Q: How does a small protein grip a surface where nonpolar side chains sit beside charges of both signs? The target is a bacterial TIR domain-containing protein, and the design is a 78-residue minibinder.

Target: MVYSPAEVRALTPIRNSVEKRASLPDPRDVFLCHAWDDRGGAAKELHDLLVSRGVSVWFSEKDVALGTSLLREIDKGLAKSRVGIVLVTPALLGRVRGEGIADKELSALLARDLLVPIVHGTTYEALREVSPLLGSRSGLSTAEASMADVAAKLAELVTL

Starting binder: SELEEILKEVKEVAKEFDEVLEAAKGKDKNMVQSYLTTFRLYKFQAKLNAKAGLYEEARKKVRLAKFLTAEFRKKVAQ

This is the structural model for those sequences.
């Protein structure tokens, strides 16, 4: 498994947060944030790959809950996890556009280096158009590495 | 290979750190936790840079981990 320099830059500051949150009582390694439409596809694939590598994953069972904002779901998941993964797909971008209210609280979470975006089936350019603060965050992409490779890199990120 | 050499050095300094950590039982928990957190960060950075082919940066992190371990040993001996 090989890292790119861009991936080193993306993951290095997140590791600091993983270490700081190691003392949380009974935390999951990862919160996996995804669009509801991806729950049986890309999100399930990433979840299963992470679990197969011994990563404990909080996978939201009700990501398309009526009245629940994406930001509240992320905040809730991060309360119980060392780091959050945002699986950025066309479906997720559609949800971000529909909510329109994410950026201020996301910038606070990004300042804590708690979220890793993973772009799948879309681009960082598309992400920046709908969430400039999340899109300015460095992350991973399945255009450059398989989902299995992304899962392996995330597993290394969260192993103490 | 250079990757294998660096990963071996990381393993060796981690063993030294663990010996100091064991000797630190009963010391100030905040001080011990601070050294442990910082060591784990250097270890991760050394391994990640080595796996990216950034060997000079990886070796810098190994040297920092060695220095930190030596400083921790001094604190434990006080």
């Amino acid at each position: 498994m090989v890292y790119s320099p861009a991936e080193v830059r993306a993951l290095t500051p997140i590791r600091n947060s993983v270490e700081k949150r190691a003392s949380l009582p009974d935390p999951r390694d990862v919160f996996l944030c995804h669009a509801w439409d991806d729950r049986g596809g890309a999100a399930k694939e990433l979840h299963d790959l992470l679990v197969s590598r011994g990563v404990s994953v909080w996978f939201s069972e009700k990501d398309v809950a009526l009245g629940t904002s994406l930001l509240r779901e992320i905040d809730k998941g991060l309360a119980k996890s060392r780091v959050g993964i945002v699986l950025v797909t066309p479906a997720l971008l559609g949800r971000v556009r529909g909510e329109g209210i994410a950026d201020k609280e996301l910038s606070a979470l990004l300042a804590r280096d708690l979220l890793v975006p993973i772009v799948h089936g879309t681009t960082y350019e598309a992400l920046r158009e709908v969430s400039p603060l999340l899109g300015s965050r460095s992350g991973l992409s399945t255009a450059e590495a398989s989902m299995a490779d992304v899962a392996a890199k995330l597993a290394e990120l969260v192993t103490l | 290979s250079e990757l294998e050499e660096i990963l071996k050095e990381v393993k060796e300094v981690a063993k030294e750190f663990d010996e100091v950590l064991e000797a630190a039982k009963g010391k100030d928990k905040n001080m011990v936790q601070s050294y442990l957190t910082t060591f784990r960060l250097y270890k991760f950075q050394a391994k990640l840079n080595a796996k990216a082919g950034l060997y000079e940066e990886a070796r810098k992190k190994v040297r920092l981990a060695k220095f930190l371990t030596a400083e921790f040993r001094k604190k434990v001996a006080q």

A: The binder's second helix lays nonpolar residues against the target's Y3, V8 and L157, and offers positive charges to its E19 and E156. All structures and binding outcomes here are computed predictions, not measurements. Each round makes substitutions in the template, the best binder so far.

Q: Binder R40 forms a salt bridge with target E19, and N49 grazes target V8. Does R40E/N49T make a weaker binder?

A: Yes, far weaker by prediction, with no reliable bound structure. Glutamate probably repels E19, though the two substitutions cannot be judged separately.

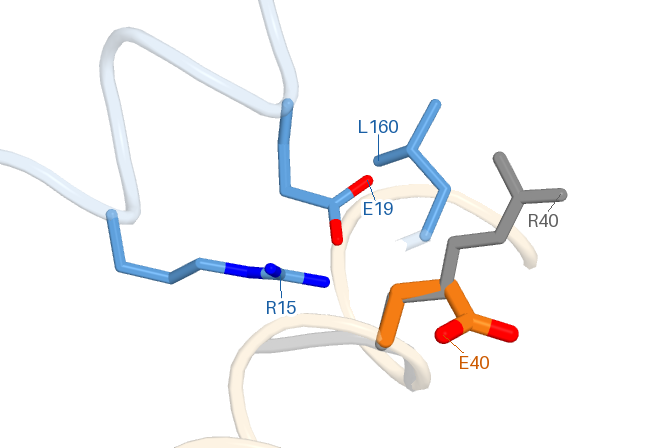
R40E laid onto the earlier pose near target R15, E19 and L160, with the old side chain gray, the new one orange and target residues blue. Throughout, dashed lines are the polar contacts of just the one model drawn; the text follows the consensus of the predictions, so the two can differ.

Q: Binder L48 rests against target Y3 and V8. What happens with L48I?

A: Predicted binding improves greatly, and this becomes the template. Isoleucine touches the same two residues, so the contacts don't explain the gain. Branching nearer the backbone may fit this nonpolar patch better.

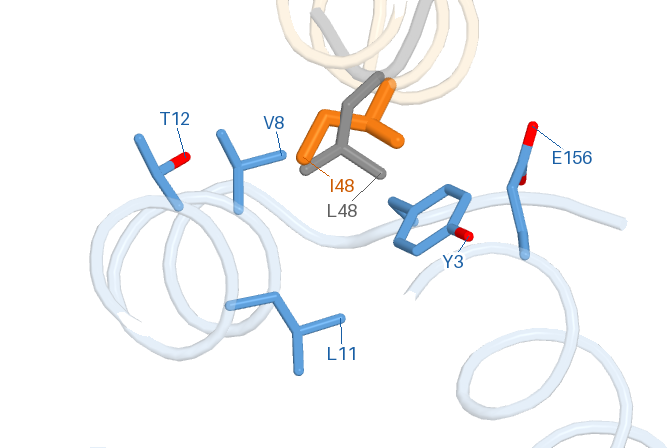
L48I with target Y3, V8 and L11.

Q: Binder K51 lies against target Y3, shares a backbone hydrogen bond with it, and forms a salt bridge with target E156. Can I order K51A without losing binding?

A: No, expect a large drop. Alanine still touches Y3, but the salt bridge and hydrogen bond disappear. Lysine's reach and charge probably hold the two backbones in register.

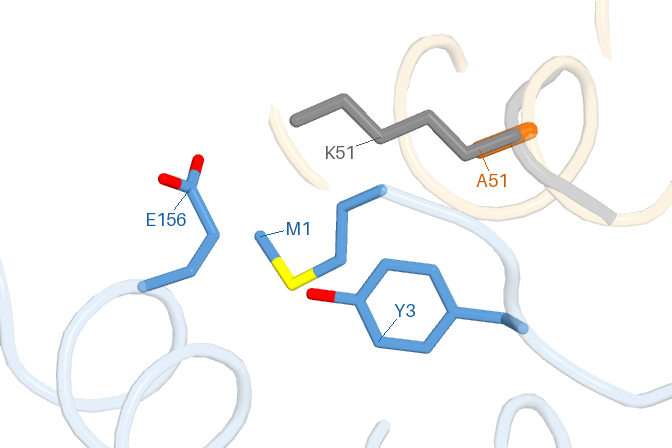
K51A with target M1, Y3 and E156.

Q: Binder A52 also sits against target Y3. Would A52M weaken binding?

A: Yes, severely in the prediction, and no dependable pose emerges. Methionine may be too large for so close an approach.

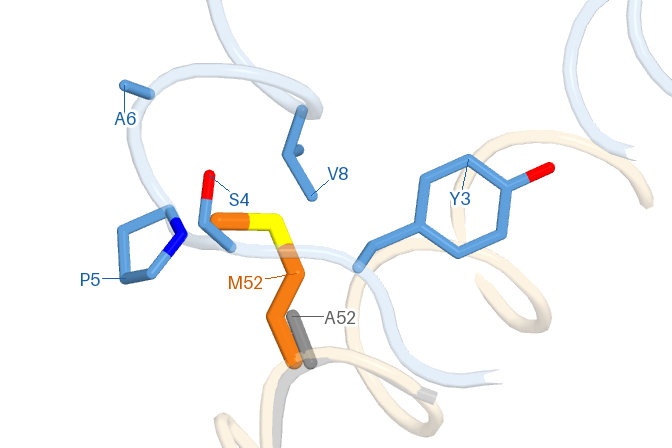
A52M laid onto the earlier pose near target Y3, P5 and V8.

Q: What if we change only binder N49, at the fringe of target V8, with N49L?

A: Predicted binding gets weaker. Leucine makes fuller contact with V8, so the contacts leave the loss unexplained.

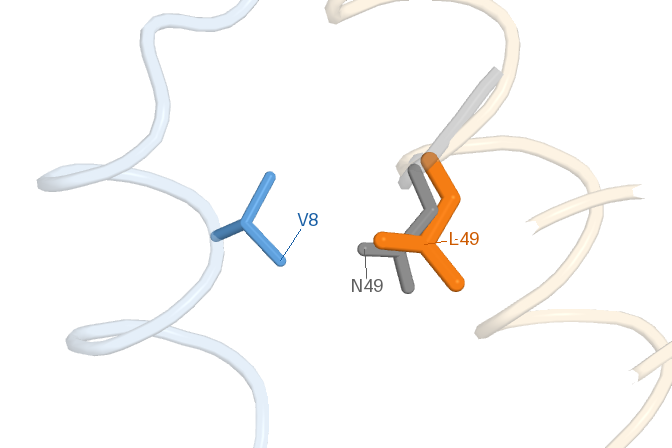
N49L with target V8.

Q: Binder L41 nestles against target R15, N16 and E19. Is L41H safe to order?

A: No, binding is expected to fall sharply. Histidine makes a hydrogen bond to N16 and a backbone one to E19, and binder Q45 gains one to target T12. However, binder R40 loses its salt bridge with E19. The new bonds apparently cannot replace that pairing and leucine's nonpolar contact.

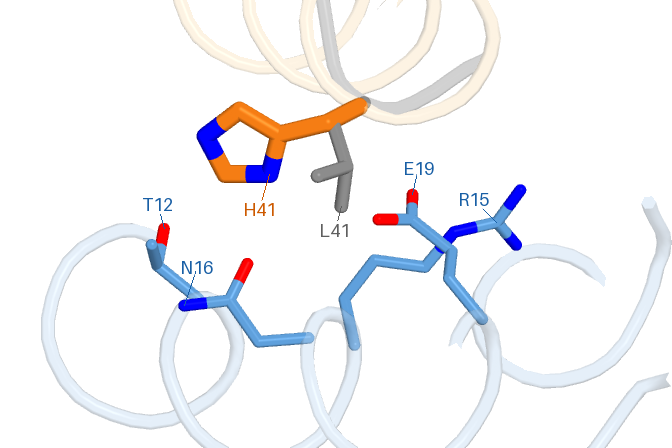
L41H with target R15, N16 and E19.

Q: Binder T37 touches target E19, while K43 has no steady partner. Does T37S/K43R make a weaker binder?

A: Not weaker; it is predicted to be stronger, and both join L48I in the template. S37 only brushes E19, and R43 just reaches target L160. Binder L41 loses contact with E19, and binder K47 loses a salt bridge with target E156. None of this clearly explains the gain, and neither substitution can take sole credit.

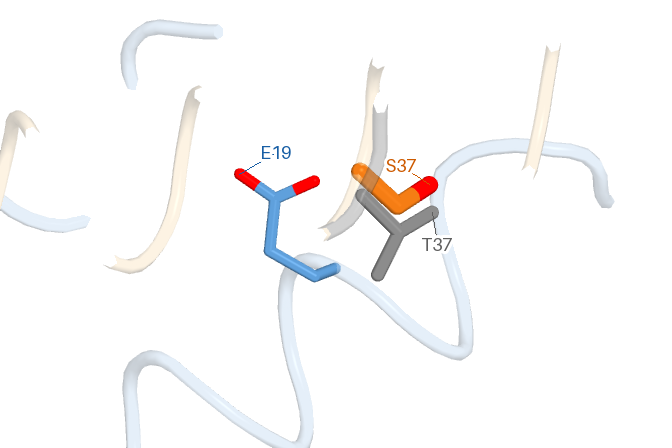
T37S with target E19.

Q: With binder S37 brushing target E19, and I48 against target Y3 and V8, what happens if we revert through S37T/I48L?

A: Modelled binding gets much weaker. T37 remains marginal at E19, though binder L41 regains contact there, and L48 adds target L11 and E156 to its partners. Given the earlier L48I result, losing isoleucine is the likelier cause, suggesting that fit matters more than breadth of contact.

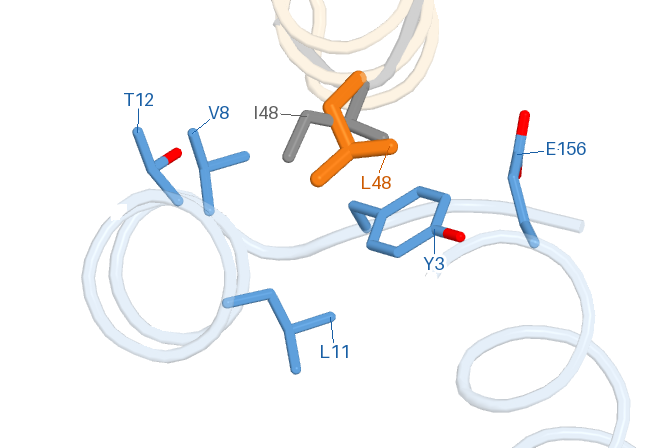
I48L with target Y3, V8, L11 and E156.

Q: Binder K61, on the third helix, has no lasting target contact. Can I order K61L without worry?

A: Yes, predicted binding holds steady, and the template stays. Leucine finds no partner either, which probably explains the tolerance.

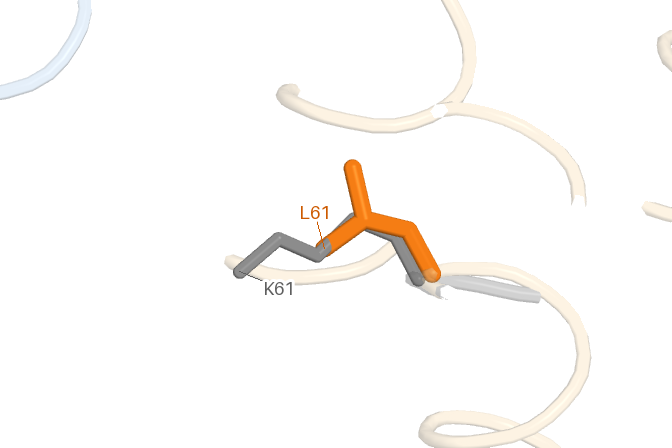
K61L, with no target residue close enough to draw.

Q: Binder K47 now skims target E156, and A52 meets target Y3. Is K47H/A52R a weaker binder?

A: Yes, it is predicted to be far weaker, with no trustworthy placement. Arginine may crowd Y3, as methionine may have, although histidine also gives up most of the positive charge near E156.

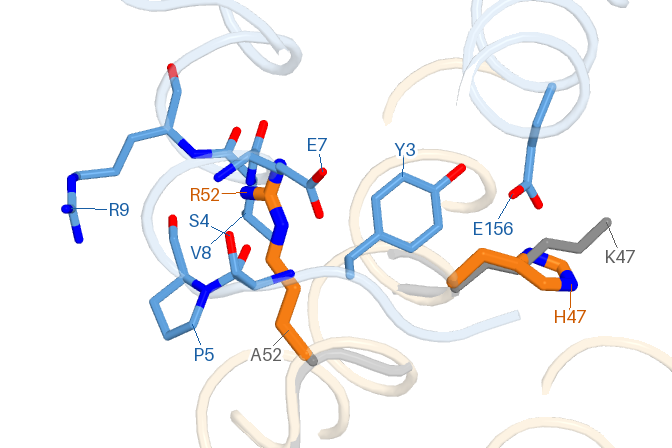
K47H/A52R laid onto the earlier pose near target Y3, P5 and E156.

Q: Binder R40 pairs with target E19, touches L160 and lies near the like-charged R15, while binder N49 grazes V8. What does R40S/N49I do?

A: Predicted binding weakens greatly, and the pose is uncertain. Serine cannot form the salt bridge, and isoleucine may be unwelcome at 49, as leucine is. Either could contribute.

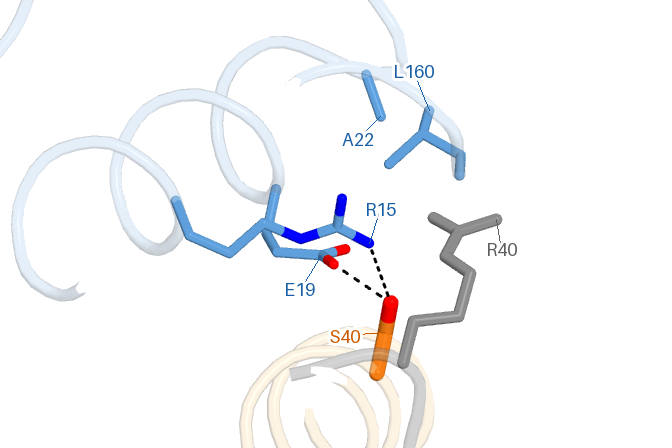
R40S with target R15, E19 and L160.

Q: Can I order I48Y, where the binder's isoleucine meets target Y3 and V8, and keep binding?

A: No, a steep loss is predicted, without a credible bound arrangement. A site that distinguishes isoleucine from leucine plausibly has no room for an aromatic ring.

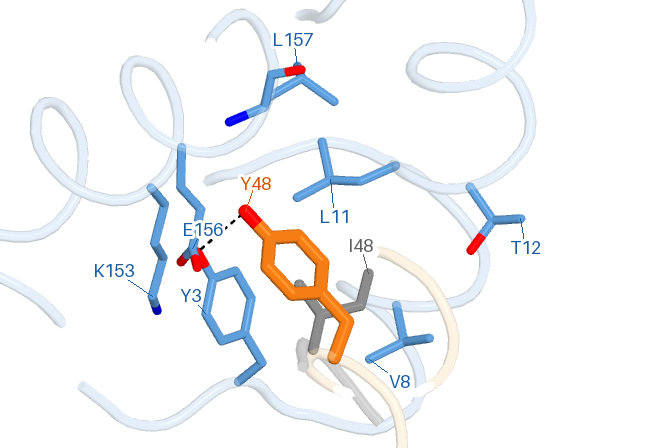
I48Y with target Y3, V8, L11 and E156.

Q: Binder F44 lies against target R15, E156 and L157, and Q45 against target T12. Does F44I/Q45R weaken the binder?

A: Yes, greatly in the prediction, leaving no convincing complex. Isoleucine may cover less surface than the ring, or arginine may repel R15; this round cannot tell which.

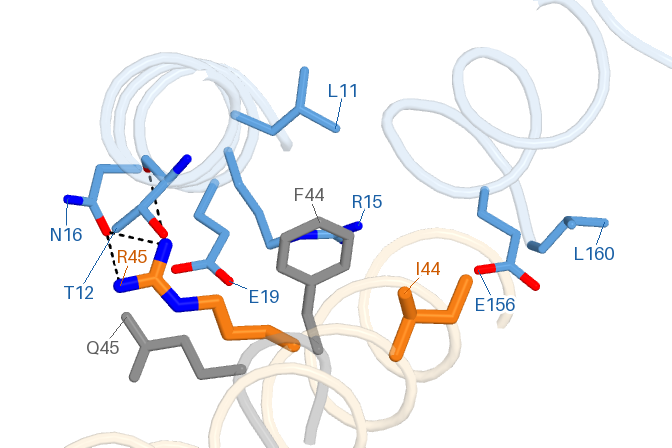
F44I/Q45R with target T12, R15 and E156.

Q: Binder K8, on the first helix, makes no steady target contact. What happens with K8E?

A: Nothing really; predicted binding is roughly unchanged, and the template stays. Glutamate also lacks a partner, so the charge reversal is probably too distant to matter.

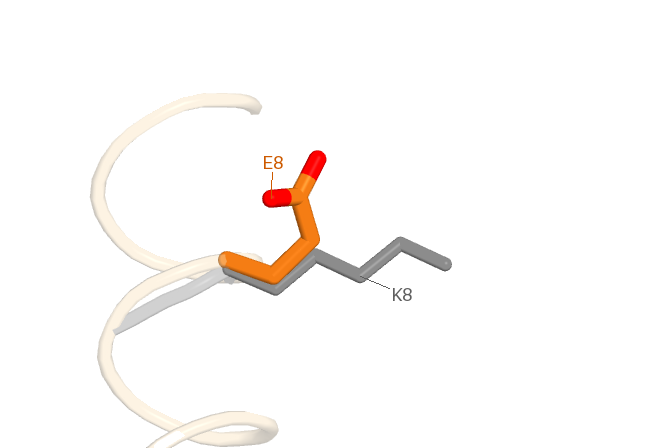
K8E, with no target residue close enough to draw.

Q: Back at binder R40, which contacts target E19 and L160, can I safely order R40Q?

A: No, binding is expected to drop. Glutamine keeps the L160 contact and hydrogen bonds to E19. That seems a poor exchange for a salt bridge, even with the like charge near target R15 removed.

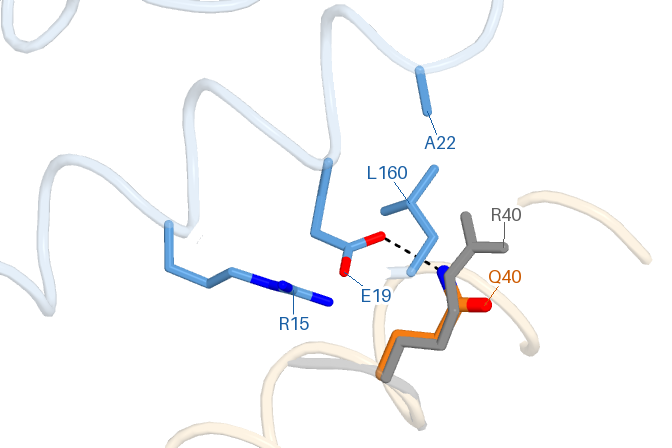
R40Q with target R15, E19 and L160.

Q: Binder Q45 rests on target T12. Does Q45Y make a weaker binder?

A: Not weaker, just equivalent by prediction, so the template keeps glutamine. Tyrosine touches T12 and target R15 and hydrogen bonds to the T12 backbone. There appears to be room for it, but the extra contacts bring no evident benefit.

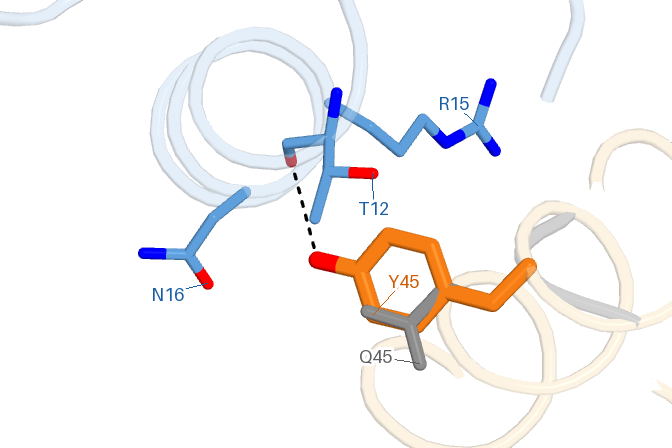
Q45Y with target T12, R15 and N16.

Q: Binder K47 lightly touches target E156, and A52 sits on target Y3. What happens with K47E/A52S?

A: Computed binding gets much weaker, and no reliable pose is found. Glutamate may repel E156, and serine's hydroxyl may suit the Y3 contact poorly, but neither effect is isolated.

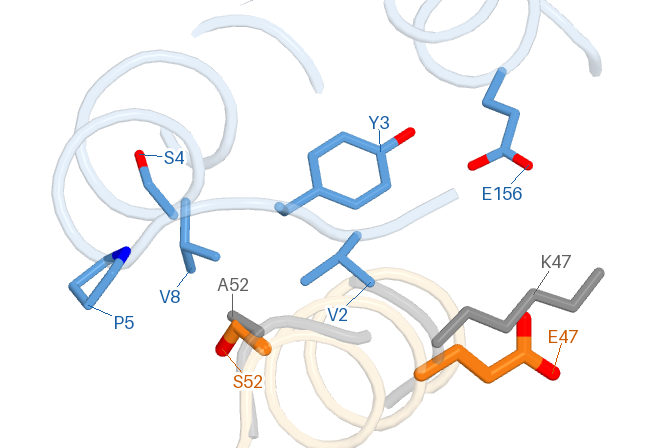
K47E/A52S with target Y3, P5 and E156.

Q: Which design comes out best overall?

A: The template carrying T37S/K43R/L48I, predicted to bind far better than the start, with a confidently modelled interface.

Final binder: SELEEILKEVKEVAKEFDEVLEAAKGKDKNMVQSYLSTFRLYRFQAKINAKAGLYEEARKKVRLAKFLTAEFRKKVAQ

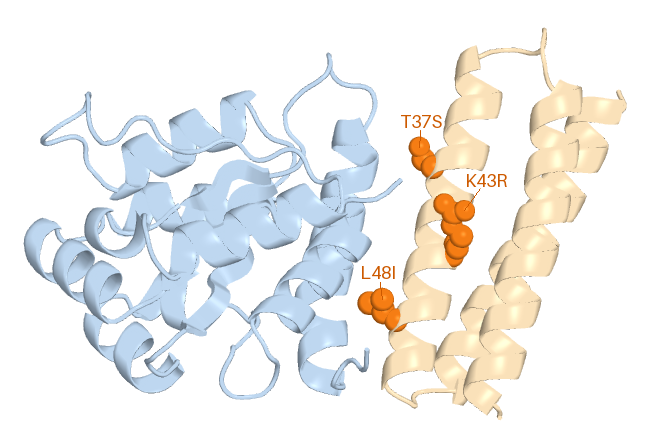
The whole final complex, with the target pale blue, the binder pale orange and side chains that differ from the start as orange spheres.

Q: So what does this target want from a binder?

A: The predictions favor a helix with a closely fitted nonpolar middle and a positive charge toward each end of the interface. Binder R40 pairs with target E19, while binder K51 pairs with target E156 and hydrogen bonds to the Y3 backbone.

Between them, leucine is favored over histidine at binder position 41, against target R15 and N16, and isoleucine over leucine or tyrosine at 48, against target Y3 and V8. Binder F44 covers target R15, E156 and L157, though its ring is never tested alone. Small A52 sits against target Y3, and L54, in a binder loop, meets target P5. Position 45 accepts glutamine or tyrosine, and S37 with R43 is favored as a pair.

The predictions argue against removing the charge at 40 or 51, adding bulk at 48 or 52, or putting leucine at 49. Acidic residues facing target E19 or E156 also look risky, though that evidence comes only from paired substitutions. Extra contacts alone are a poor guide to better predicted binding.